The target is a bacterial DUF3303 domain-containing protein. Its binding site spans a helical stretch, the loop that follows it and several strands, and the binder is a nanobody (VHH).

Target sequence: MLFMVIEKFRGQDIKAVYRQFRDKGRMTPDGLAFVGSWVTADNGRCFQLMECDDLTLLQRWAAEWSHLVEFEIVPVVTGKETAAALAGQL

Starting nanobody: EVQLVESGGGVVQPGGSLRLSCAASGFTFRQFAMSWVRQAPGKGPEWVSWINEGGSYTFYADSVKGRFTISRDNSKNTLYLQMNSLRPEDTALYYCATDGPHGQEVFSSSQGTLVTVSS

Structure prediction before any mutation:
Amino acid sequence: MLFMVIEKFRGQDIKAVYRQFRDKGRMTPDGLAFVGSWVTADNGRCFQLMECDDLTLLQRWAAEWSHLVEFEIVPVVTGKETAAALAGQL
Amino acid sequence: EVQLVESGGGVVQPGGSLRLSCAASGFTFRQFAMSWVRQAPGKGPEWVSWINEGGSYTFYADSVKGRFTISRDNSKNTLYLQMNSLRPEDTALYYCATDGPHGQEVFSSSQGTLVTVSS
Repeated sequence: MLFMVIEKFRGQDIKAVYRQFRDKGRMTPDGLAFVGSWVTADNGRCFQLMECDDLTLLQRWAAEWSHLVEFEIVPVVTGKETAAALAGQL
Repeated sequence: EVQLVESGGGVVQPGGSLRLSCAASGFTFRQFAMSWVRQAPGKGPEWVSWINEGGSYTFYADSVKGRFTISRDNSKNTLYLQMNSLRPEDTALYYCATDGPHGQEVFSSSQGTLVTVSS
């Protein structure tokens, strides 16, 4: 199941995130997969696509980063999946 | 001390195959996404392939899709690149690097392994 993890860097301090990443890596538990990320041009937020079947893995992972990052975790599907789900209603 | 050590390069004929290895130590390998990067003589570095921390997602440059396969073994702290159907334009110094949270290199090898594809 896919999730868009919307991250806002506390104090606008993206470099603190990079330092912890350098020291510890992503710290994802087994079963939580990183797919990709996009950073806003002002360095203030990240949109990070992640996959797991157990939402508590996202909770555990977010706790490792919550001192640096405010999170909004949004379940998502692909645009093709949405189109398929709605095809009988067109 | 962080180390990334490549091996498996050599001289092969066009159409040949090689398997590159990158042995990692001094950091928690399974917590980093990894890339292969190559640099041909007289050219800038070119990204080749990427794999996430668990190995469930991979991406390739268009120039190598269908010919190269990236993989990793987190129990051995080792990254691999299987290169098939090699071409003269694949001639380059190949090195591995860790990716940062947003694609920047965090740790990279300075040595690499040389791949030469020629008759």

All structures here are computer models, and every binding effect is predicted from them rather than measured. Numbering is sequential along each chain, not by an antibody scheme, and residues belong to the nanobody unless marked as the target's.

In the starting design, the first lead, Gln31 and Glu53 meet the target loop around Arg26. Trp50, Asn52 and Tyr57 lie against the strands, while Pro101 and His102 sit by target Tyr18.

## Variant 1

Asn52Asp/Phe59Tyr/Val106Thr is predicted to bind far more weakly than the starting design. In the lead, Asn52 hydrogen-bonds to the backbone of target Phe34, Phe59 grazes target Val35, and Val106 rests on target Arg22. Aspartate cannot donate a hydrogen bond as asparagine can, but the variant has no reliable pose and no single mutation can be blamed.

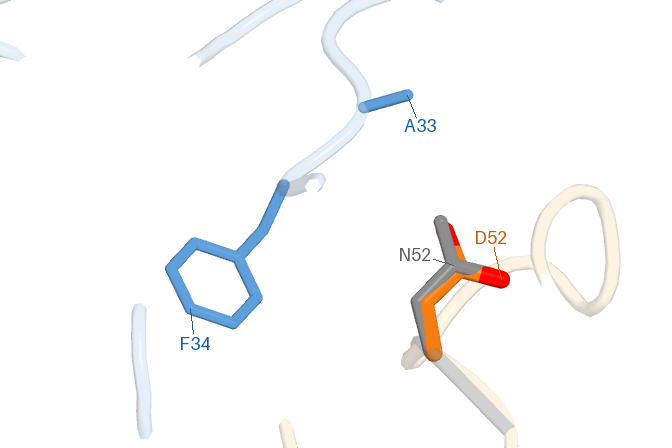
Asn52Asp overlaid on the lead's pose near target Ala33 and Phe34, with the old side chain gray, the new one orange and target residues blue. Only one of the repeated predictions is pictured each time, with dashes for its possible hydrogen bonds; the text follows the consensus of the predictions, so the two can differ.

## Variant 2

Phe32Arg/Tyr57Phe/Phe107Asn also weakens predicted binding sharply. It puts a charge where Phe32 lies against target Phe21 and Gly25, removes the Tyr57 hydroxyl that bonds to target Glu51, and replaces a ring that brushes target Arg22. The new contacts are uncertain.

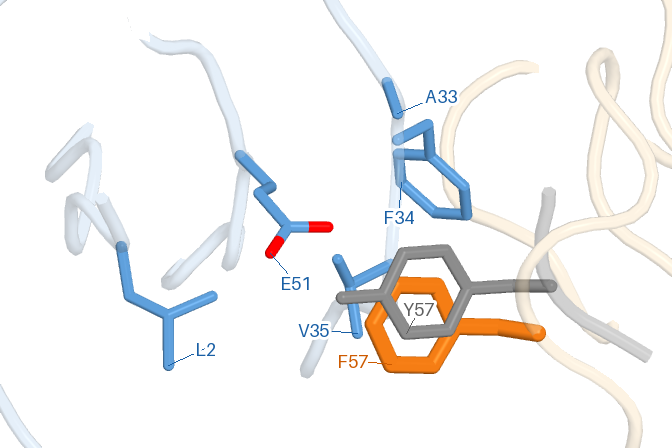
Tyr57Phe beside target Val35 and Glu51.

## Variant 3

His102Pro/Gln104Gly/Phe107Leu is predicted to bind about as tightly as the current lead and is not kept. His102 occupies a pocket of target Phe9, Ile14, Tyr18, Val39 and Cys46, hydrogen-bonding to that tyrosine. Proline only skims the tyrosine, and Gly104 and Leu107 make no lasting contact. Losing so much without penalty suggests that histidine gains little from the pocket, though a new contact between Phe32 and target Lys24 may compensate.

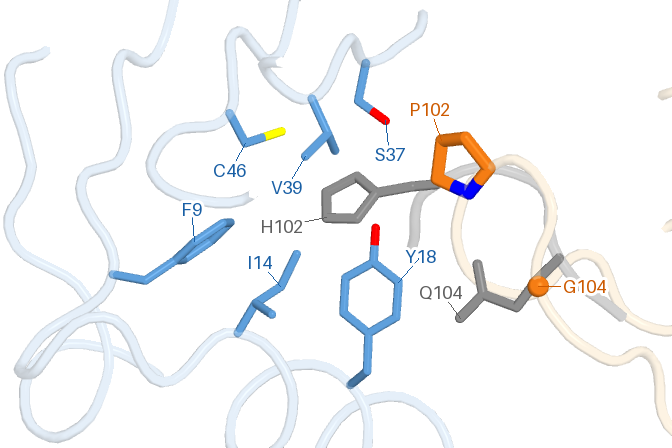
His102Pro and Gln104Gly with target Phe9, Ile14 and Tyr18.

## Variant 4

With Tyr57Leu, the nanobody is predicted to bind much more weakly. Tyr57 lies across target Ala33, Val35 and Glu51 and hydrogen-bonds to the glutamate. The leucine variant cannot be placed reliably, suggesting that a short, branched side chain is a poor substitute for the ring and its hydroxyl.

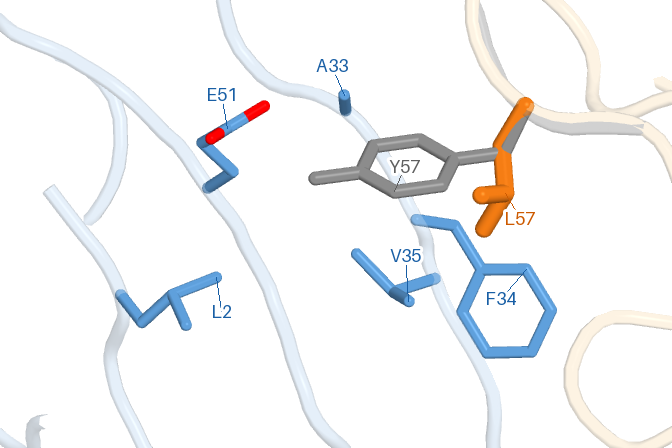
Tyr57Leu overlaid on the lead's pose near target Ala33, Val35 and Glu51.

## Variant 5

His102Phe is predicted to bind more tightly and becomes the current lead. Phe102 touches target Phe9, Ile14 and Val17. The hydrogen bond to target Tyr18 disappears, as does the one between the Pro101 backbone and target Ser37. This largely nonpolar pocket probably prefers a ring that is easier to withdraw from water than histidine's.

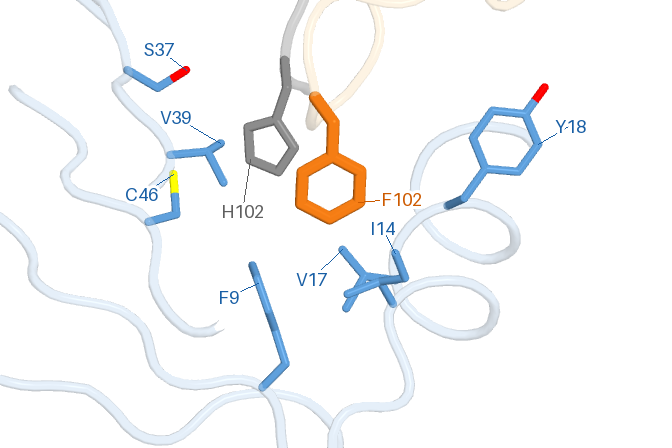
His102Phe among target Phe9, Ile14, Val17 and Tyr18.

## Variant 6

Predicted binding is far weaker with Glu53Leu, and no dependable pose emerges. Glu53 rests against target Arg26 and forms a salt bridge with it. Leucine offers similar bulk without the charge, so the ion pair is probably what matters.

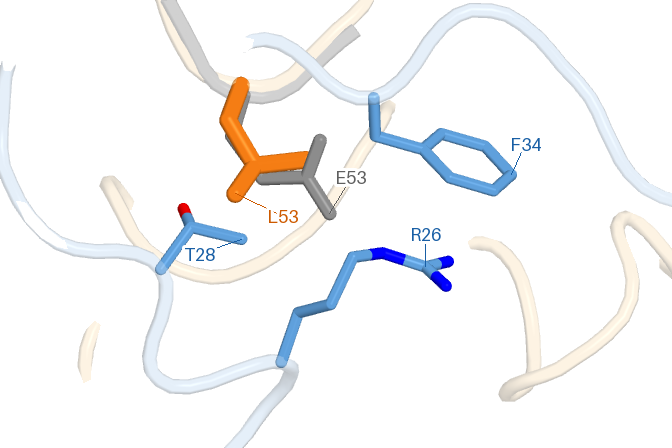
Glu53Leu near target Arg26, Thr28 and Phe34.

## Variant 7

Gln31Met/Gly100Ala/Pro101Ile is predicted to bind far more weakly. Met31 keeps the backbone hydrogen bond with target Arg26 but loses glutamine's bonds to the backbone of target Met27 and Thr28. Ala100 makes only glancing contact, and Ile101 gives up proline's packing against target Val17, Tyr18 and Phe21. Phe102 also leaves target Phe9 and Ile14. A new salt bridge from Asp99 to target Arg26 apparently cannot offset these losses.

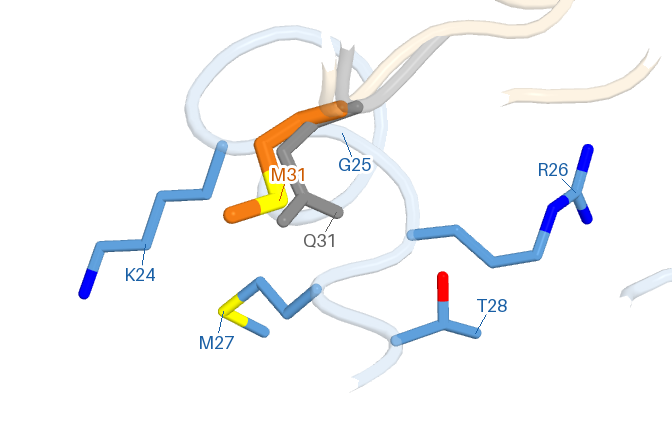
Gln31Met along the target loop from Lys24 to Thr28.

## Variant 8

Phe32Tyr/Gly54Asp/Phe107Leu is predicted to bind more tightly, and all three mutations carry forward. Tyr32 adds hydrogen bonds to the backbone of target Phe21, Arg22 and Gly25. Asp54 just reaches target Ala33, and Leu107 contacts target Phe21 as well as Arg22. The backbones of Pro101 and Phe102 gain hydrogen bonds to target Arg26 and Ser37, respectively. Their loop may be better seated, but no one mutation can take the credit.

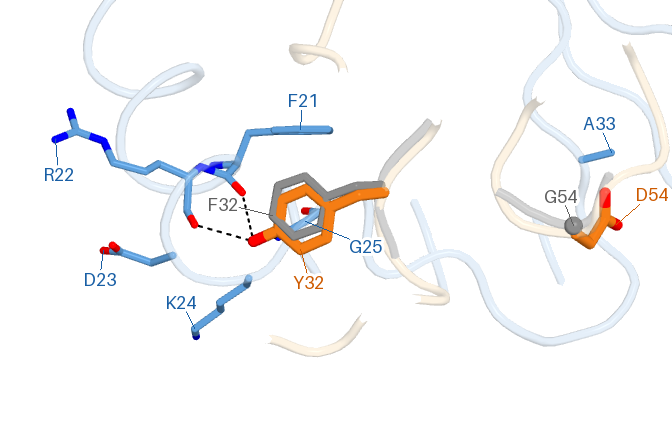
Phe32Tyr and Gly54Asp with target Phe21, Arg22, Gly25 and Ala33.

## Variant 9

Tyr32Ser/Pro101Trp/Glu105Ile gives much weaker predicted binding, with no trustworthy pose. Serine lacks the ring that Tyr32 sets against target Phe21, and isoleucine cannot reproduce the hydrogen bond from Glu105 to target Tyr18. Tryptophan may also be too large for proline's place against target Tyr18 and Phe21.

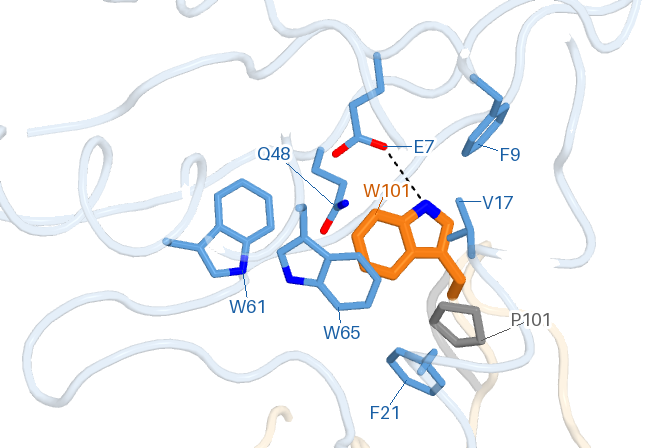
Pro101Trp with target Phe9, Val17 and Phe21.

## Variant 10

Gln31Asp/Asp54Glu/Tyr57Ala is predicted to bind far more weakly, and its placement is unresolved. Asp54 hardly touches the target in the lead. Likelier causes are the loss of the Gln31 amide, which bonds to the target loop, and of the Tyr57 ring over target Val35 and Glu51.

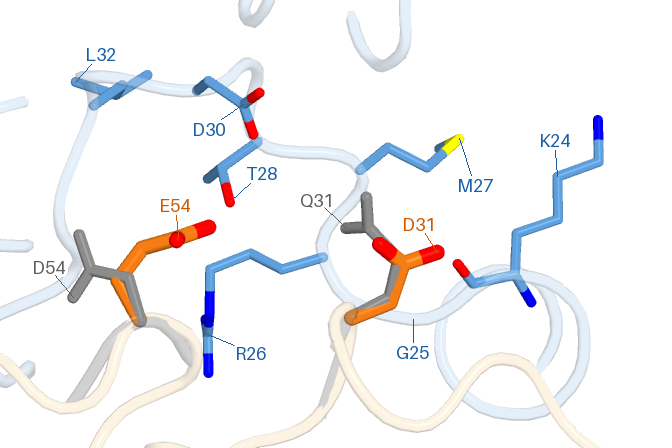
Gln31Asp and Asp54Glu overlaid on the lead's pose near target Arg26, Met27 and Thr28.

## Variant 11

For Trp50Ile/Tyr57Trp/Pro101Trp, the prediction is again much weaker binding. Trp50 no longer offers its ring to target Phe34, while bulkier residues replace Tyr57 on the target's strands and Pro101 on its helix. Without a credible pose, these effects remain conjecture.

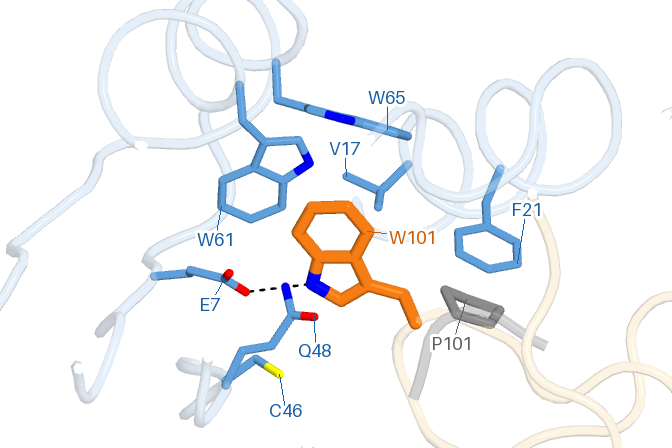
Pro101Trp with target Val17, Phe21 and Cys46.

## Variant 12

Gly100Ser/Glu105Tyr/Leu107Asn is predicted to bind far more weakly. Ser100, like glycine, only brushes target Phe21. Tyr105 loses glutamate's hold on target Tyr18, and Asn107 loses leucine's packing against target Phe21 and Arg22. Phe102 also slips off target Phe9 and Ile14, suggesting that the whole binder loop is disturbed.

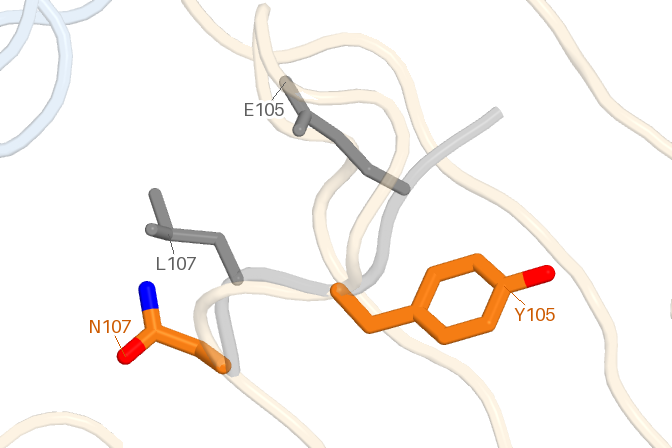
Glu105Tyr and Leu107Asn, with the lead overlaid on the variant's pose.

## Variant 13

Gln104Gly leaves predicted binding essentially unchanged, and the current lead stays. Neither residue makes steady contact with the target, so this side chain appears dispensable.

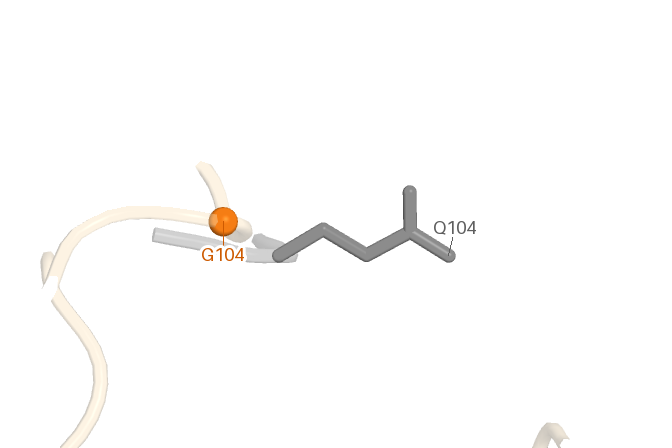
Gln104Gly, with no target residue close enough to show.

## Variant 14

Asp54Asn/Phe102Leu/Glu105Gln is predicted to bind much more weakly. Asn54 still grazes target Ala33, but Leu102 does not engage the pocket and Gln105 loses target Tyr18. Tyr32 also parts from target Phe21. Leucine may fill the pocket less well than a ring, although the other two mutations could contribute.

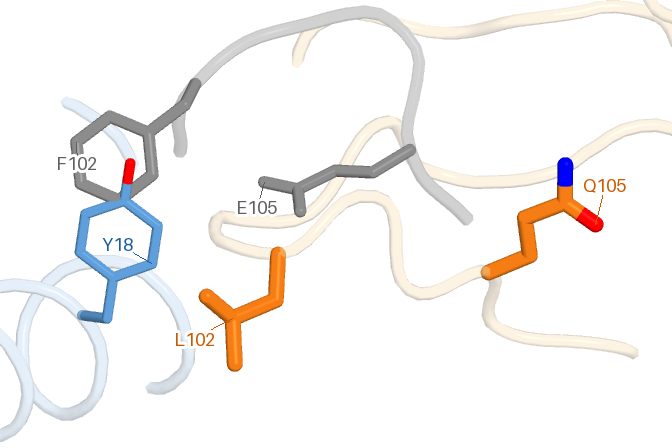
Phe102Leu and Glu105Gln near target Tyr18, with the lead overlaid on the variant's pose.

## Variant 15

Tyr32Phe/Gln104Gly/Val106Ile is predicted to bind more tightly and takes over as the current lead. Phe32 keeps the packing against target Phe21, Lys24 and Gly25 without tyrosine's hydrogen bonds, so those bonds seem unnecessary. Positions 104 and 106 have no steady target contact before or after. The contacts do not explain the gain.

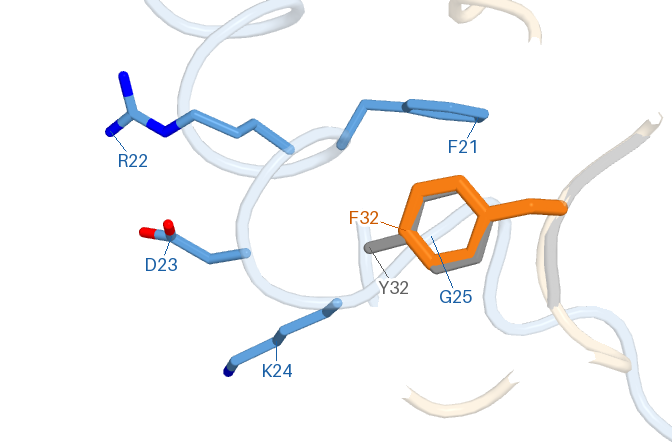
Tyr32Phe beside target Phe21, Lys24 and Gly25.

## Variant 16

Tyr57Met is predicted to bind more weakly and is not kept. Methionine retains contact with target Val35 but loses both the packing and the hydrogen bond with target Glu51. As with leucine, a nonpolar side chain seems unable to do tyrosine's whole job.

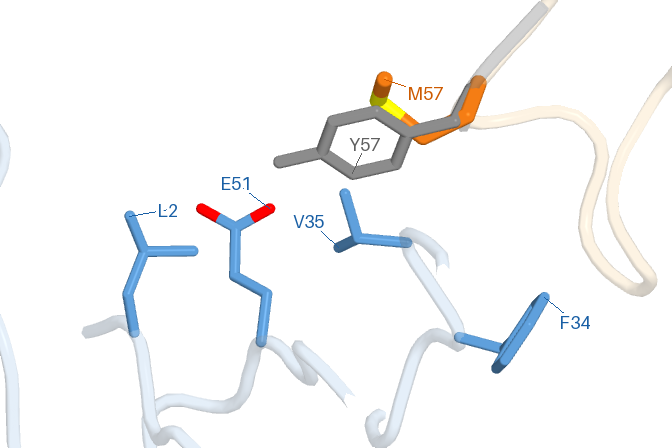
Tyr57Met beside target Val35 and Glu51.

## What the target wants

The best design is variant 15, which is predicted to bind far more tightly than the start and differs from it by Gly54Asp/His102Phe/Gln104Gly/Val106Ile/Phe107Leu.

Final nanobody: EVQLVESGGGVVQPGGSLRLSCAASGFTFRQFAMSWVRQAPGKGPEWVSWINEDGSYTFYADSVKGRFTISRDNSKNTLYLQMNSLRPEDTALYYCATDGPFGGEILSSSQGTLVTVSS

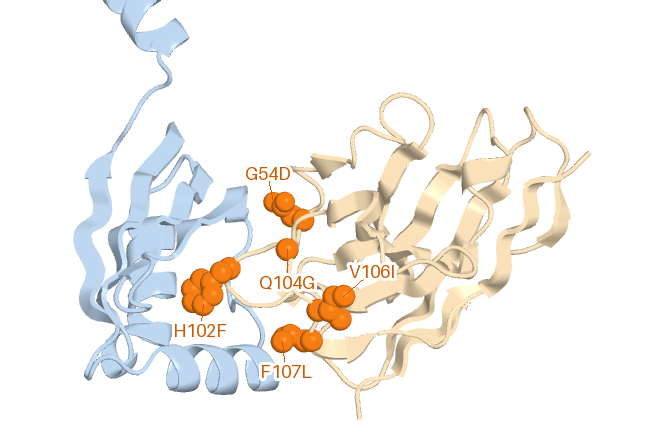
The final complex, with the target pale blue, the nanobody pale orange and side chains that differ from the start as orange spheres.

The predictions most clearly favor phenylalanine at 102 for the nonpolar pocket around target Phe9 and Ile14, glutamate at 53 to pair with target Arg26, and tyrosine at 57 to cover target Val35 and bond to target Glu51. Single mutations support each choice.

On the less direct evidence of contacts and combined mutations, they favor amides at 31 and 52 for bonding to the target backbone, and aromatic rings at 32 and 50 against target Phe21 and Phe34, respectively. Along the target helix, they favor compact Pro101, hydrogen-bonding Glu105 and nonpolar Leu107. Position 104 needs no side chain.

The predictions disfavor removing the charge at 53 and placing aliphatic residues at 57. Every variant with a bulkier residue at 101 also fares poorly, though that change is never tested alone. Extra hydrogen bonds are no guarantee of tighter predicted binding: at both 32 and 102, the best design uses a plain phenyl ring.